Designing a minibinder against free methionine-R-sulfoxide reductase

Target, bacterial free methionine-R-sulfoxide reductase: MAEELHISQTATRAEKYESLIPQIEALTSGEPDLYANLANTAAALRQAFGFFWVGFYLVKGEELVLGPFQGPIACTRIRRGKGVCGASWERRESILVPDVDQFPGHIACSSASRSEVVVPGFKGDEVALVLDVDSDQLNDFSDTDQHYLEQLMRVVEKWF

Starting minibinder: QNELHFSREERKEIYEALKQVLDELEELDEKYLPQIKDEEDRREVREKRQEGKSEFLRLYGETEDLQEIIDFFEEAKEEYKELLEELAERNQ

Computed backbone of the complex, before any changes:
């Protein structure tokens, strides 16, 4: 049984998110395994948008630890406050980075990454994970991406 | 061509209906799954959920008829409820 995502090739960025999120929510509903759902969510985002890298880091003690992802090999562990992911965790907010070379403390896990958006997800009042999306193009993310990725994280948070 | 057939407003309506049916399925799970402990019965529940996901994804990509999706949500919910009730009773 094969699952297929249906994304319009002519849709705007916003419309692609709007059609994708219901499909992710349906696809992941009723599956109790956290990592299966995170893996399919990363795959769905990669399939819909072709992001250079998309994946999750999970809070474990004092570190973010690499979860399911799509793309090249990544850093395995990131300290709180370090890099865009660590900053998002520490600040408890999404971070949109038009140029990673201009972000103080950026961790160069991949030299091909040029822009990035990181969105935290919560369990209760605490950050439980971050969604990290990287592009090999400068300024590839906007408030549109942040908005819809935050909406998607409301779905992801249900699994915690 | 992978063109979606629904307008933006129709997609909003589908998503609101989807969220509603998924919430109802979760309520059914909370009510009945603790009573269903047999592994084969649990597998049947998972398979029924998988069938519903597959059919929704197919309809969402293939139909132009919003009502067909809405009717599917109701039919899927009722079938799932009946299955859970049957399996919970069988595990008494």

All structures and binding effects described here were predicted by computation, and none was measured.

Trial 1. R46W+R49W was made on the starting design, the first reference. In binder helix 2, R46 had no steady target contact, while R49 hydrogen-bonded to target S29. Introducing the pair was predicted to raise binding, and it became the reference. W49 packed against target S29 and G30, W46 grazed target G30 and E31, and binder Q50 lost its hydrogen bond to target E3. Covering this target loop with broad rings probably helped.

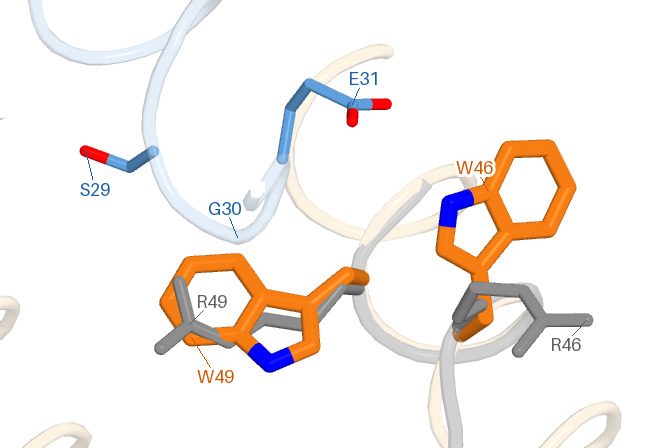
R46W+R49W beside target S29, G30 and E31, with old side chains gray, new ones orange and target residues blue. Dashes in these pictures mark polar contacts in a single prediction; some don't hold up in repeat predictions, and the text doesn't count them.

Trial 2. L4S+G61Y changed binder L4, a loop residue resting on target H6 and S19, and helix 2 residue G61, which only brushed target H6. The predicted interface was far worse than that of the reference. No reliable bound structure emerged, so contacts could not show whether the lost leucine packing or the bulky tyrosine was responsible.

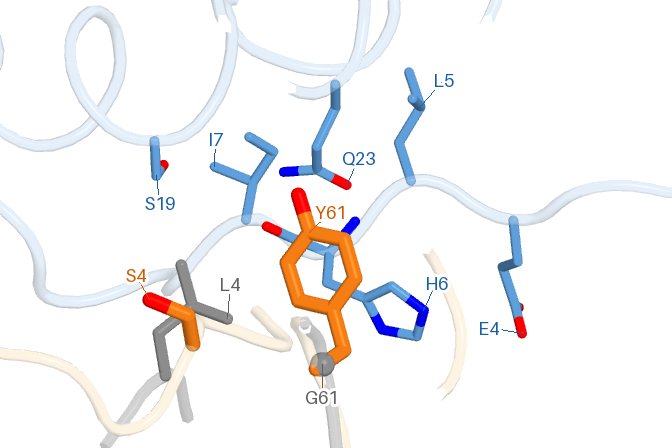
L4S+G61Y laid onto the earlier design's pose, near target H6, S19 and Q23.

Trial 3. Y15F+L57K altered both binder helices. Y15 lay against target I21, P22 and E25 and hydrogen-bonded to the last; L57 touched target E3 and Q23, with its backbone bonded to target H6. The predicted effect on binding was strongly unfavorable. The variant could not be placed with confidence. Removing a hydroxyl and charging a packing position were both plausible causes.

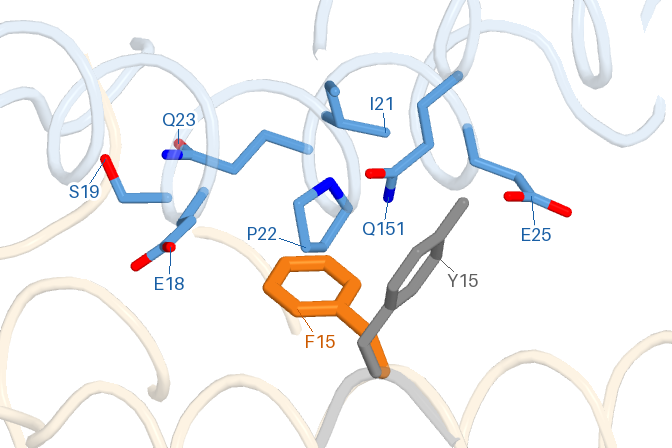
Y15F overlaid on the earlier design's pose, near target I21, P22 and E25.

Trial 4. L18I+L57V replaced two binder leucines: L18 in helix 1, against target P22 and A26, and L57, against target E3 and Q23. Set against the reference, the variant was far inferior in predicted binding. Its placement was uncertain. Both new residues branch close to the backbone, so shape or helix stability may have suffered even though they remained hydrophobic.

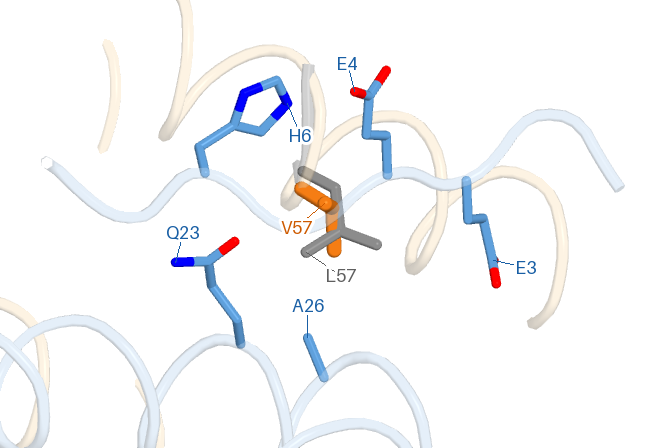
L57V with target E3, H6 and Q23.

Trial 5. L22I+W49R changed binder L22, which met target E25 and S29 from helix 1, and W49, which covered target S29 and G30. The variant roughly matched the reference in predicted binding and was not kept. I22 retained both contacts, and R49 regained its hydrogen bond to target S29. Either both substitutions mattered little or their effects cancelled.

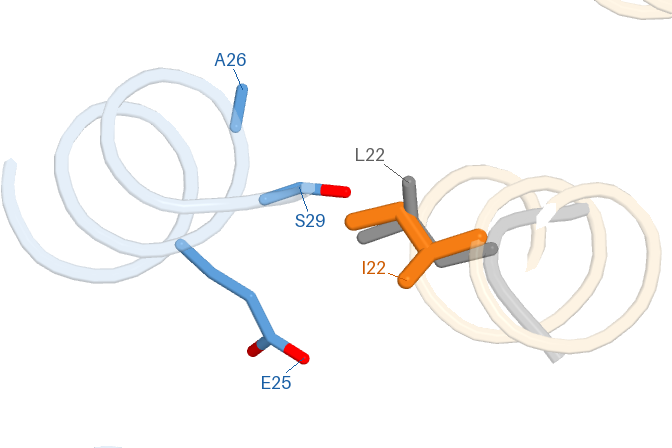
L22I beside target E25, A26 and S29.

Trial 6. L4N+L57A removed the binder leucines that touched target H6 and S19 and target E3 and Q23, respectively. Introducing them was predicted to lower binding sharply. No dependable complex was available to explain this, although polar asparagine and small alanine both offer less nonpolar surface than leucine.

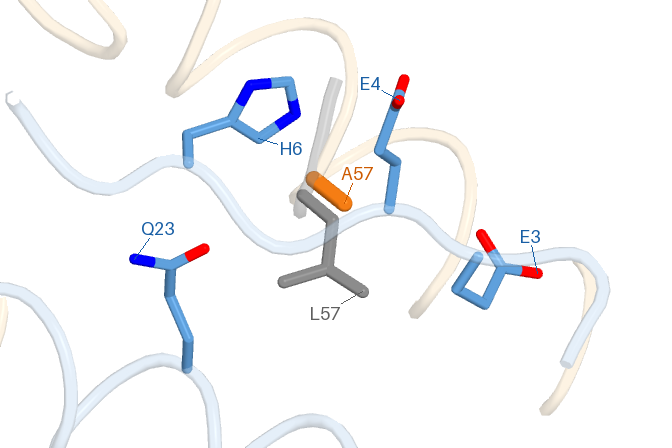
L57A superimposed on the earlier design's pose, near target E3, H6 and Q23.

Trial 7. L22I+G61S changed binder L22, against target E25 and S29, and G61, which skimmed target H6. The predicted interface was better, and the variant became the reference. I22 kept the same partners, while S61 packed against target H6 and hydrogen-bonded to it. In the binder's N-terminal loop, the backbones of N2 and E3 bonded to target S8 and H6, respectively, and L4 traded target S19 for S8. Binder L57 lost its backbone bond to target H6. Either the new loop contacts or a better isoleucine fit could have supplied the gain.

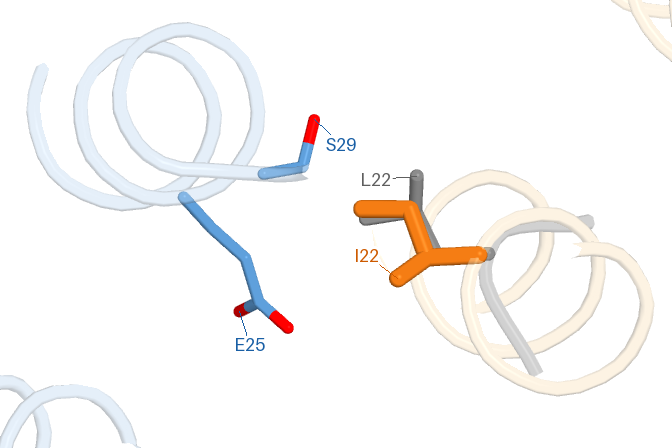
L22I with target E25 and S29.

Trial 8. R11I+K19L replaced two charged residues in binder helix 1. R11 formed a salt bridge with target E18 and touched target S19, while K19 hardly reached target E25. The predicted effect on binding was favorable, and the pair joined the reference. I11 gave up the salt bridge but stayed on target S19. Binder L19 and L18 now packed against target E25, in place of binder I22, and binder H5 and R8 gained contact with target H6 and E15, respectively. Added packing apparently outweighed the lost charge pair; even glutamate has carbons that a leucine can cover.

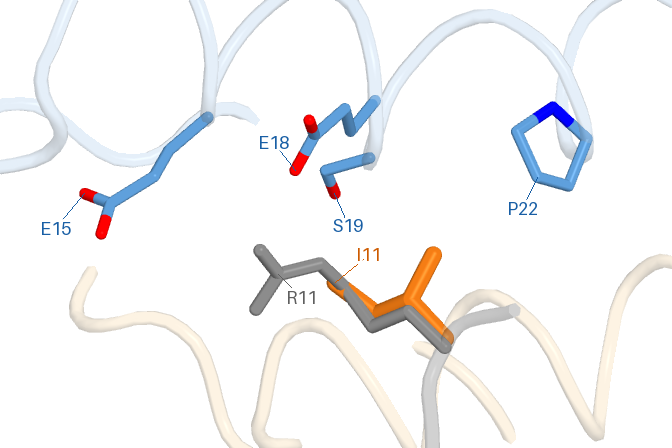
R11I near target E15, E18, S19 and P22.

Trial 9. Y15A+K53F changed binder Y15, over target I21, P22 and E25, and K53 in helix 2, which lay along target A26 and L27 and hydrogen-bonded to the target backbone at L27 and S29. Compared with the reference, predicted binding was far inferior. No trustworthy bound arrangement was found. Alanine lacks the ring and phenylalanine lacks lysine's hydrogen-bond donor, so either could have been costly.

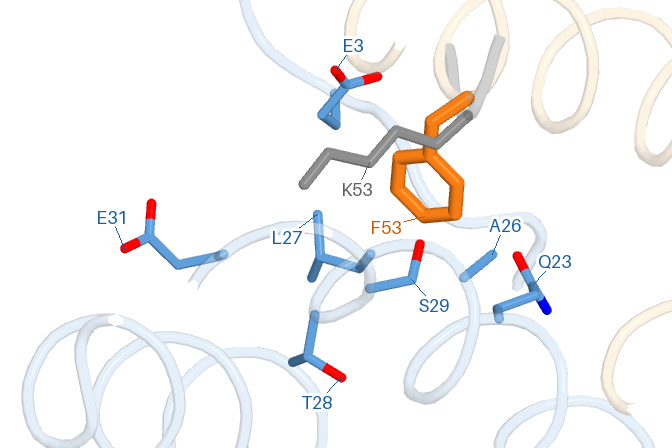
K53F laid onto the earlier design's pose, near target A26, L27 and S29.

Trial 10. E3A+K53R changed binder E3, whose backbone bonded to target H6, and K53, the donor to the target backbone at L27 and S29. The variant was predicted to underperform the reference. R53 kept lysine's contacts and added a salt bridge with target E3, but binder A3 only grazed target S8. Binder N2 lost its bond to target S8, and binder H5 and L18 left target H6 and A26. These losses seemingly outweighed the new salt bridge.

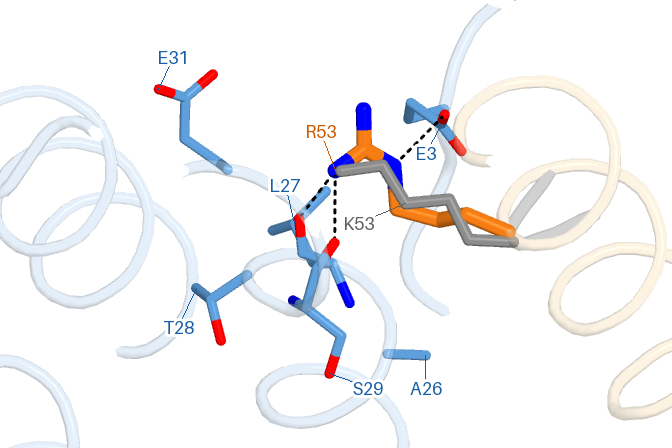
K53R with target E3, A26, L27 and S29.

Trial 11. L19V+I22T shortened binder L19, against target E25, and I22, against target S29. Introducing the pair was expected to weaken binding greatly. V19 still touched target E25, T22 hydrogen-bonded to it, and binder K53 gained packing on target S29. However, the binder's N-terminal loop lost contacts with target H6 and S8. The new hydrogen bond probably could not repay the reduced nonpolar cover and looser loop.

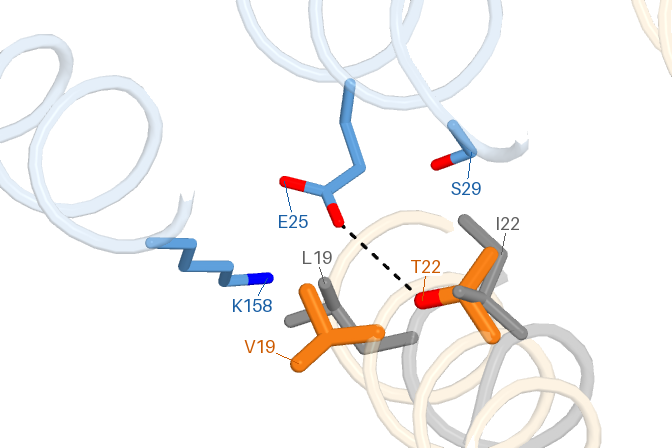
L19V+I22T near target E25, S29 and K158.

Trial 12. R8S+W49R changed binder R8, which touched target E15 and formed a salt bridge with target E18 from helix 1, and W49, which by now both covered target S29 and G30 and hydrogen-bonded to S29, including its backbone. The predicted interface was worse than that of the reference. Binder S8 and R49 made only hydrogen bonds, to target E18 and S29, and binder H5 left target H6. Lost packing and charge pairing were likely contributors.

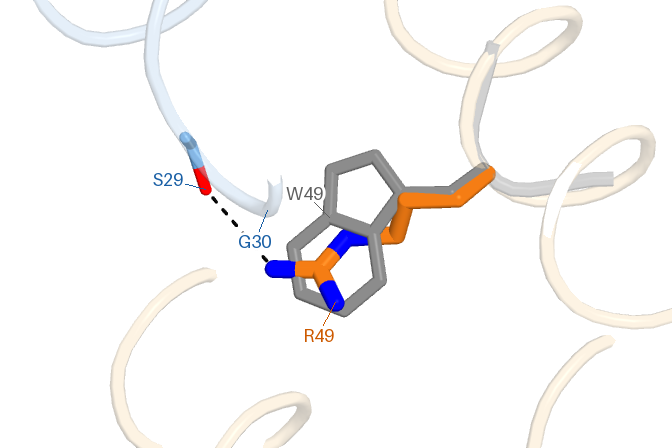
W49R beside target S29 and G30.

Trial 13. L4M+I11G changed binder L4, nestled against target S8, A11 and E15, and I11, on target S19. The computed effect on binding was strongly unfavorable. M4 retained only target S8 and A11, G11 made no steady contact, and binder Y60 lost a hydrogen bond to target S19. Glycine removes packing and tends to destabilize helices, making it a plausible cause, though its effect was not isolated.

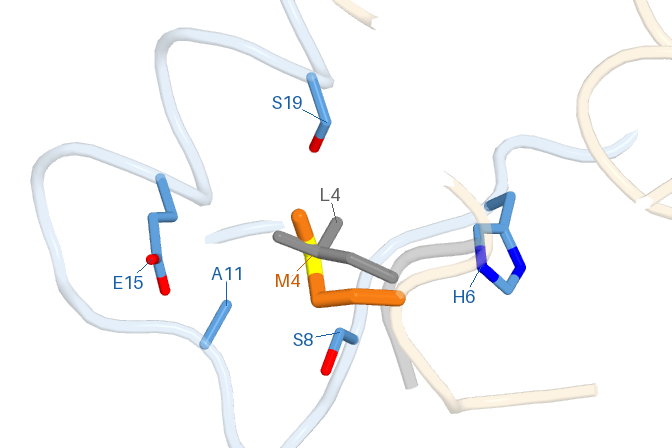
L4M among target S8, A11 and E15.

Trial 14. I11R+W49R restored two starting arginines, replacing binder I11, on target S19, and W49, on target S29 and G30. Against the reference, the variant's modelled binding was inferior. R11 kept target S19 and recovered its salt bridge with target E18, and R49 bonded to target S29. Binder R8 left target E15, and binder Y60 lost a bond to target S19. Again, a salt bridge did not appear to make up for lost packing.

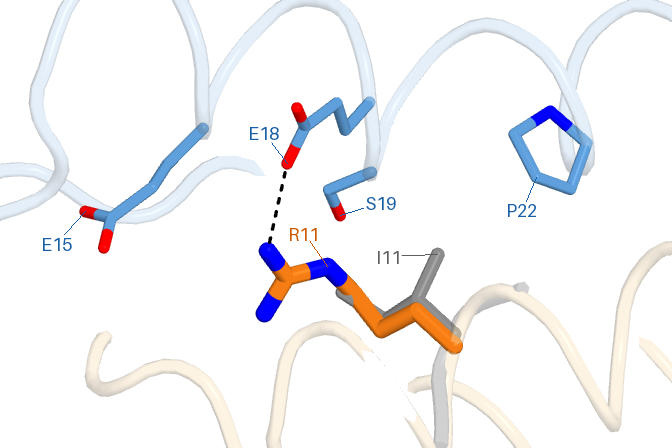
I11R near target E15, E18, S19 and P22.

Trial 15. W49F+F56N changed two aromatics in binder helix 2: W49, on target S29 and G30, and F56, on target A26. The variant was predicted to fall far short of the reference. Its position on the target was unresolved. Losing the indole's hydrogen-bond donor or placing a polar amide against the target's alanine could each have hurt.

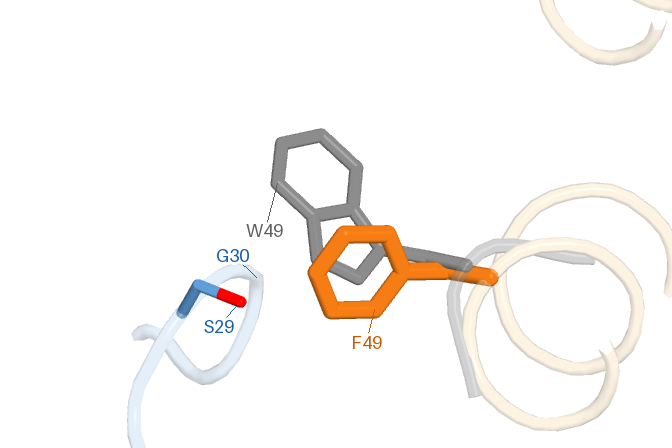
W49F overlaid on the earlier design's pose, with target S29 and G30.

Trial 16. L18N+Y60L changed binder L18, against target P22, E25 and A26, and helix 2 residue Y60, which hydrogen-bonded to target S19 and leaned on target Q23. Introducing them was predicted to reduce binding severely. With no credible complex, the cause remained open, but asparagine suits a nonpolar patch poorly and leucine cannot replace tyrosine's hydroxyl.

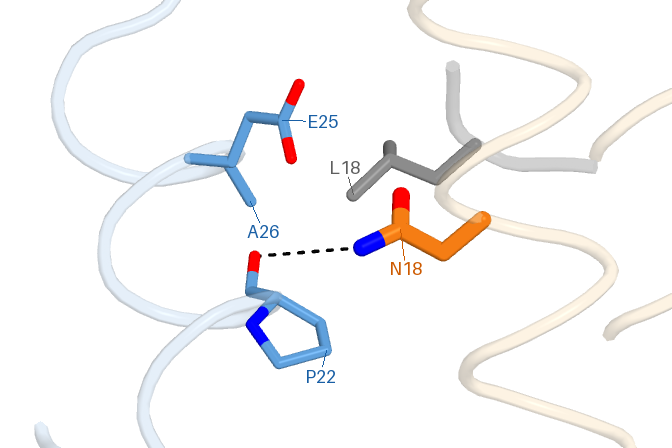
L18N with target P22, E25 and A26.

Trial 17. H5F+S61G changed two binder residues that packed against target H6, with S61 also hydrogen-bonding to it. The predicted interface was about equal to that of the reference, which was retained. F5 had no steady contact and G61 merely brushed target H6. Binder N2, E3 and Y60 lost hydrogen bonds, while binder L57 regained its backbone bond to target H6. That bond may have compensated, or the lost contacts contributed little.

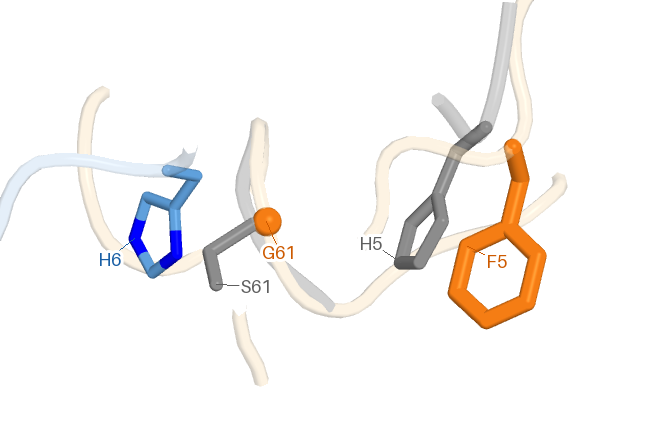
H5F+S61G beside target H6.

Trial 18. I11Y+L18T changed binder I11, on target S19, and L18, on target P22, E25 and A26. The predicted effect on binding was highly unfavorable. Y11 added target E18, and binder R8 and I14 gained contacts, but T18 reached only target E25. Binder Y15 left target P22, binder R8 left target E15, and binder E3 lost its bond to target H6. Weakened central packing probably outweighed the additions.

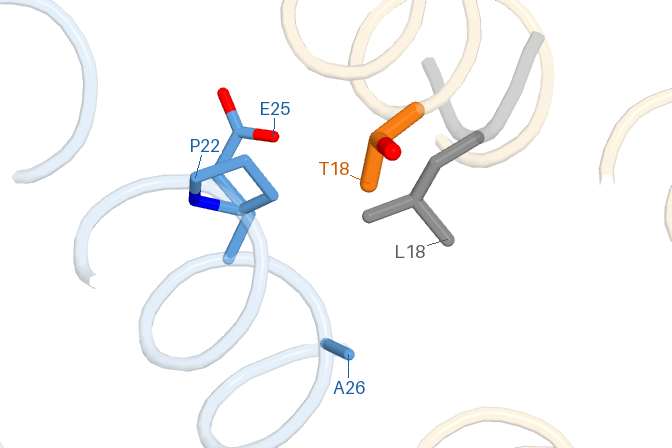
L18T near target P22, E25 and A26.

The best design came from trial 8 and carried R11I+K19L+L22I+R46W+R49W+G61S. It was predicted to bind far better than the start, with a confidently modelled interface.

Final sequence: QNELHFSREEIKEIYEALLQVIDELEELDEKYLPQIKDEEDRREVWEKWQEGKSEFLRLYSETEDLQEIIDFFEEAKEEYKELLEELAERNQ

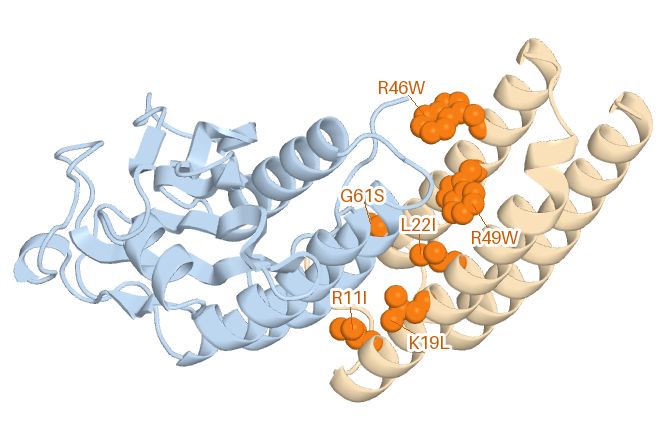
The final complex, with the target pale blue, the binder pale orange and side chains that differ from the start as orange spheres.

Because substitutions came in pairs, preferences at single positions remained inferences. The predictions favored a largely nonpolar binder face over the target helix from S19 to L27: tyrosines at binder positions 15 and 60 for packing and hydrogen bonding, leucines at 18 and 57, and phenylalanine at 56. Around that center they favored sizable aliphatic residues at binder positions 11, 19 and 22, tryptophan at 49 over target S29 and G30, lysine at 53 toward the target backbone, arginine at 8 opposite target E18, and leucine at 4 in the loop. Binder positions 5 and 61 appeared more tolerant, though the pair with tyrosine at 61 fared badly. The predictions disfavored shrinking the central residues, making them more polar, replacing the central leucines with beta-branched residues, and giving up packing to gain a salt bridge or hydrogen bond.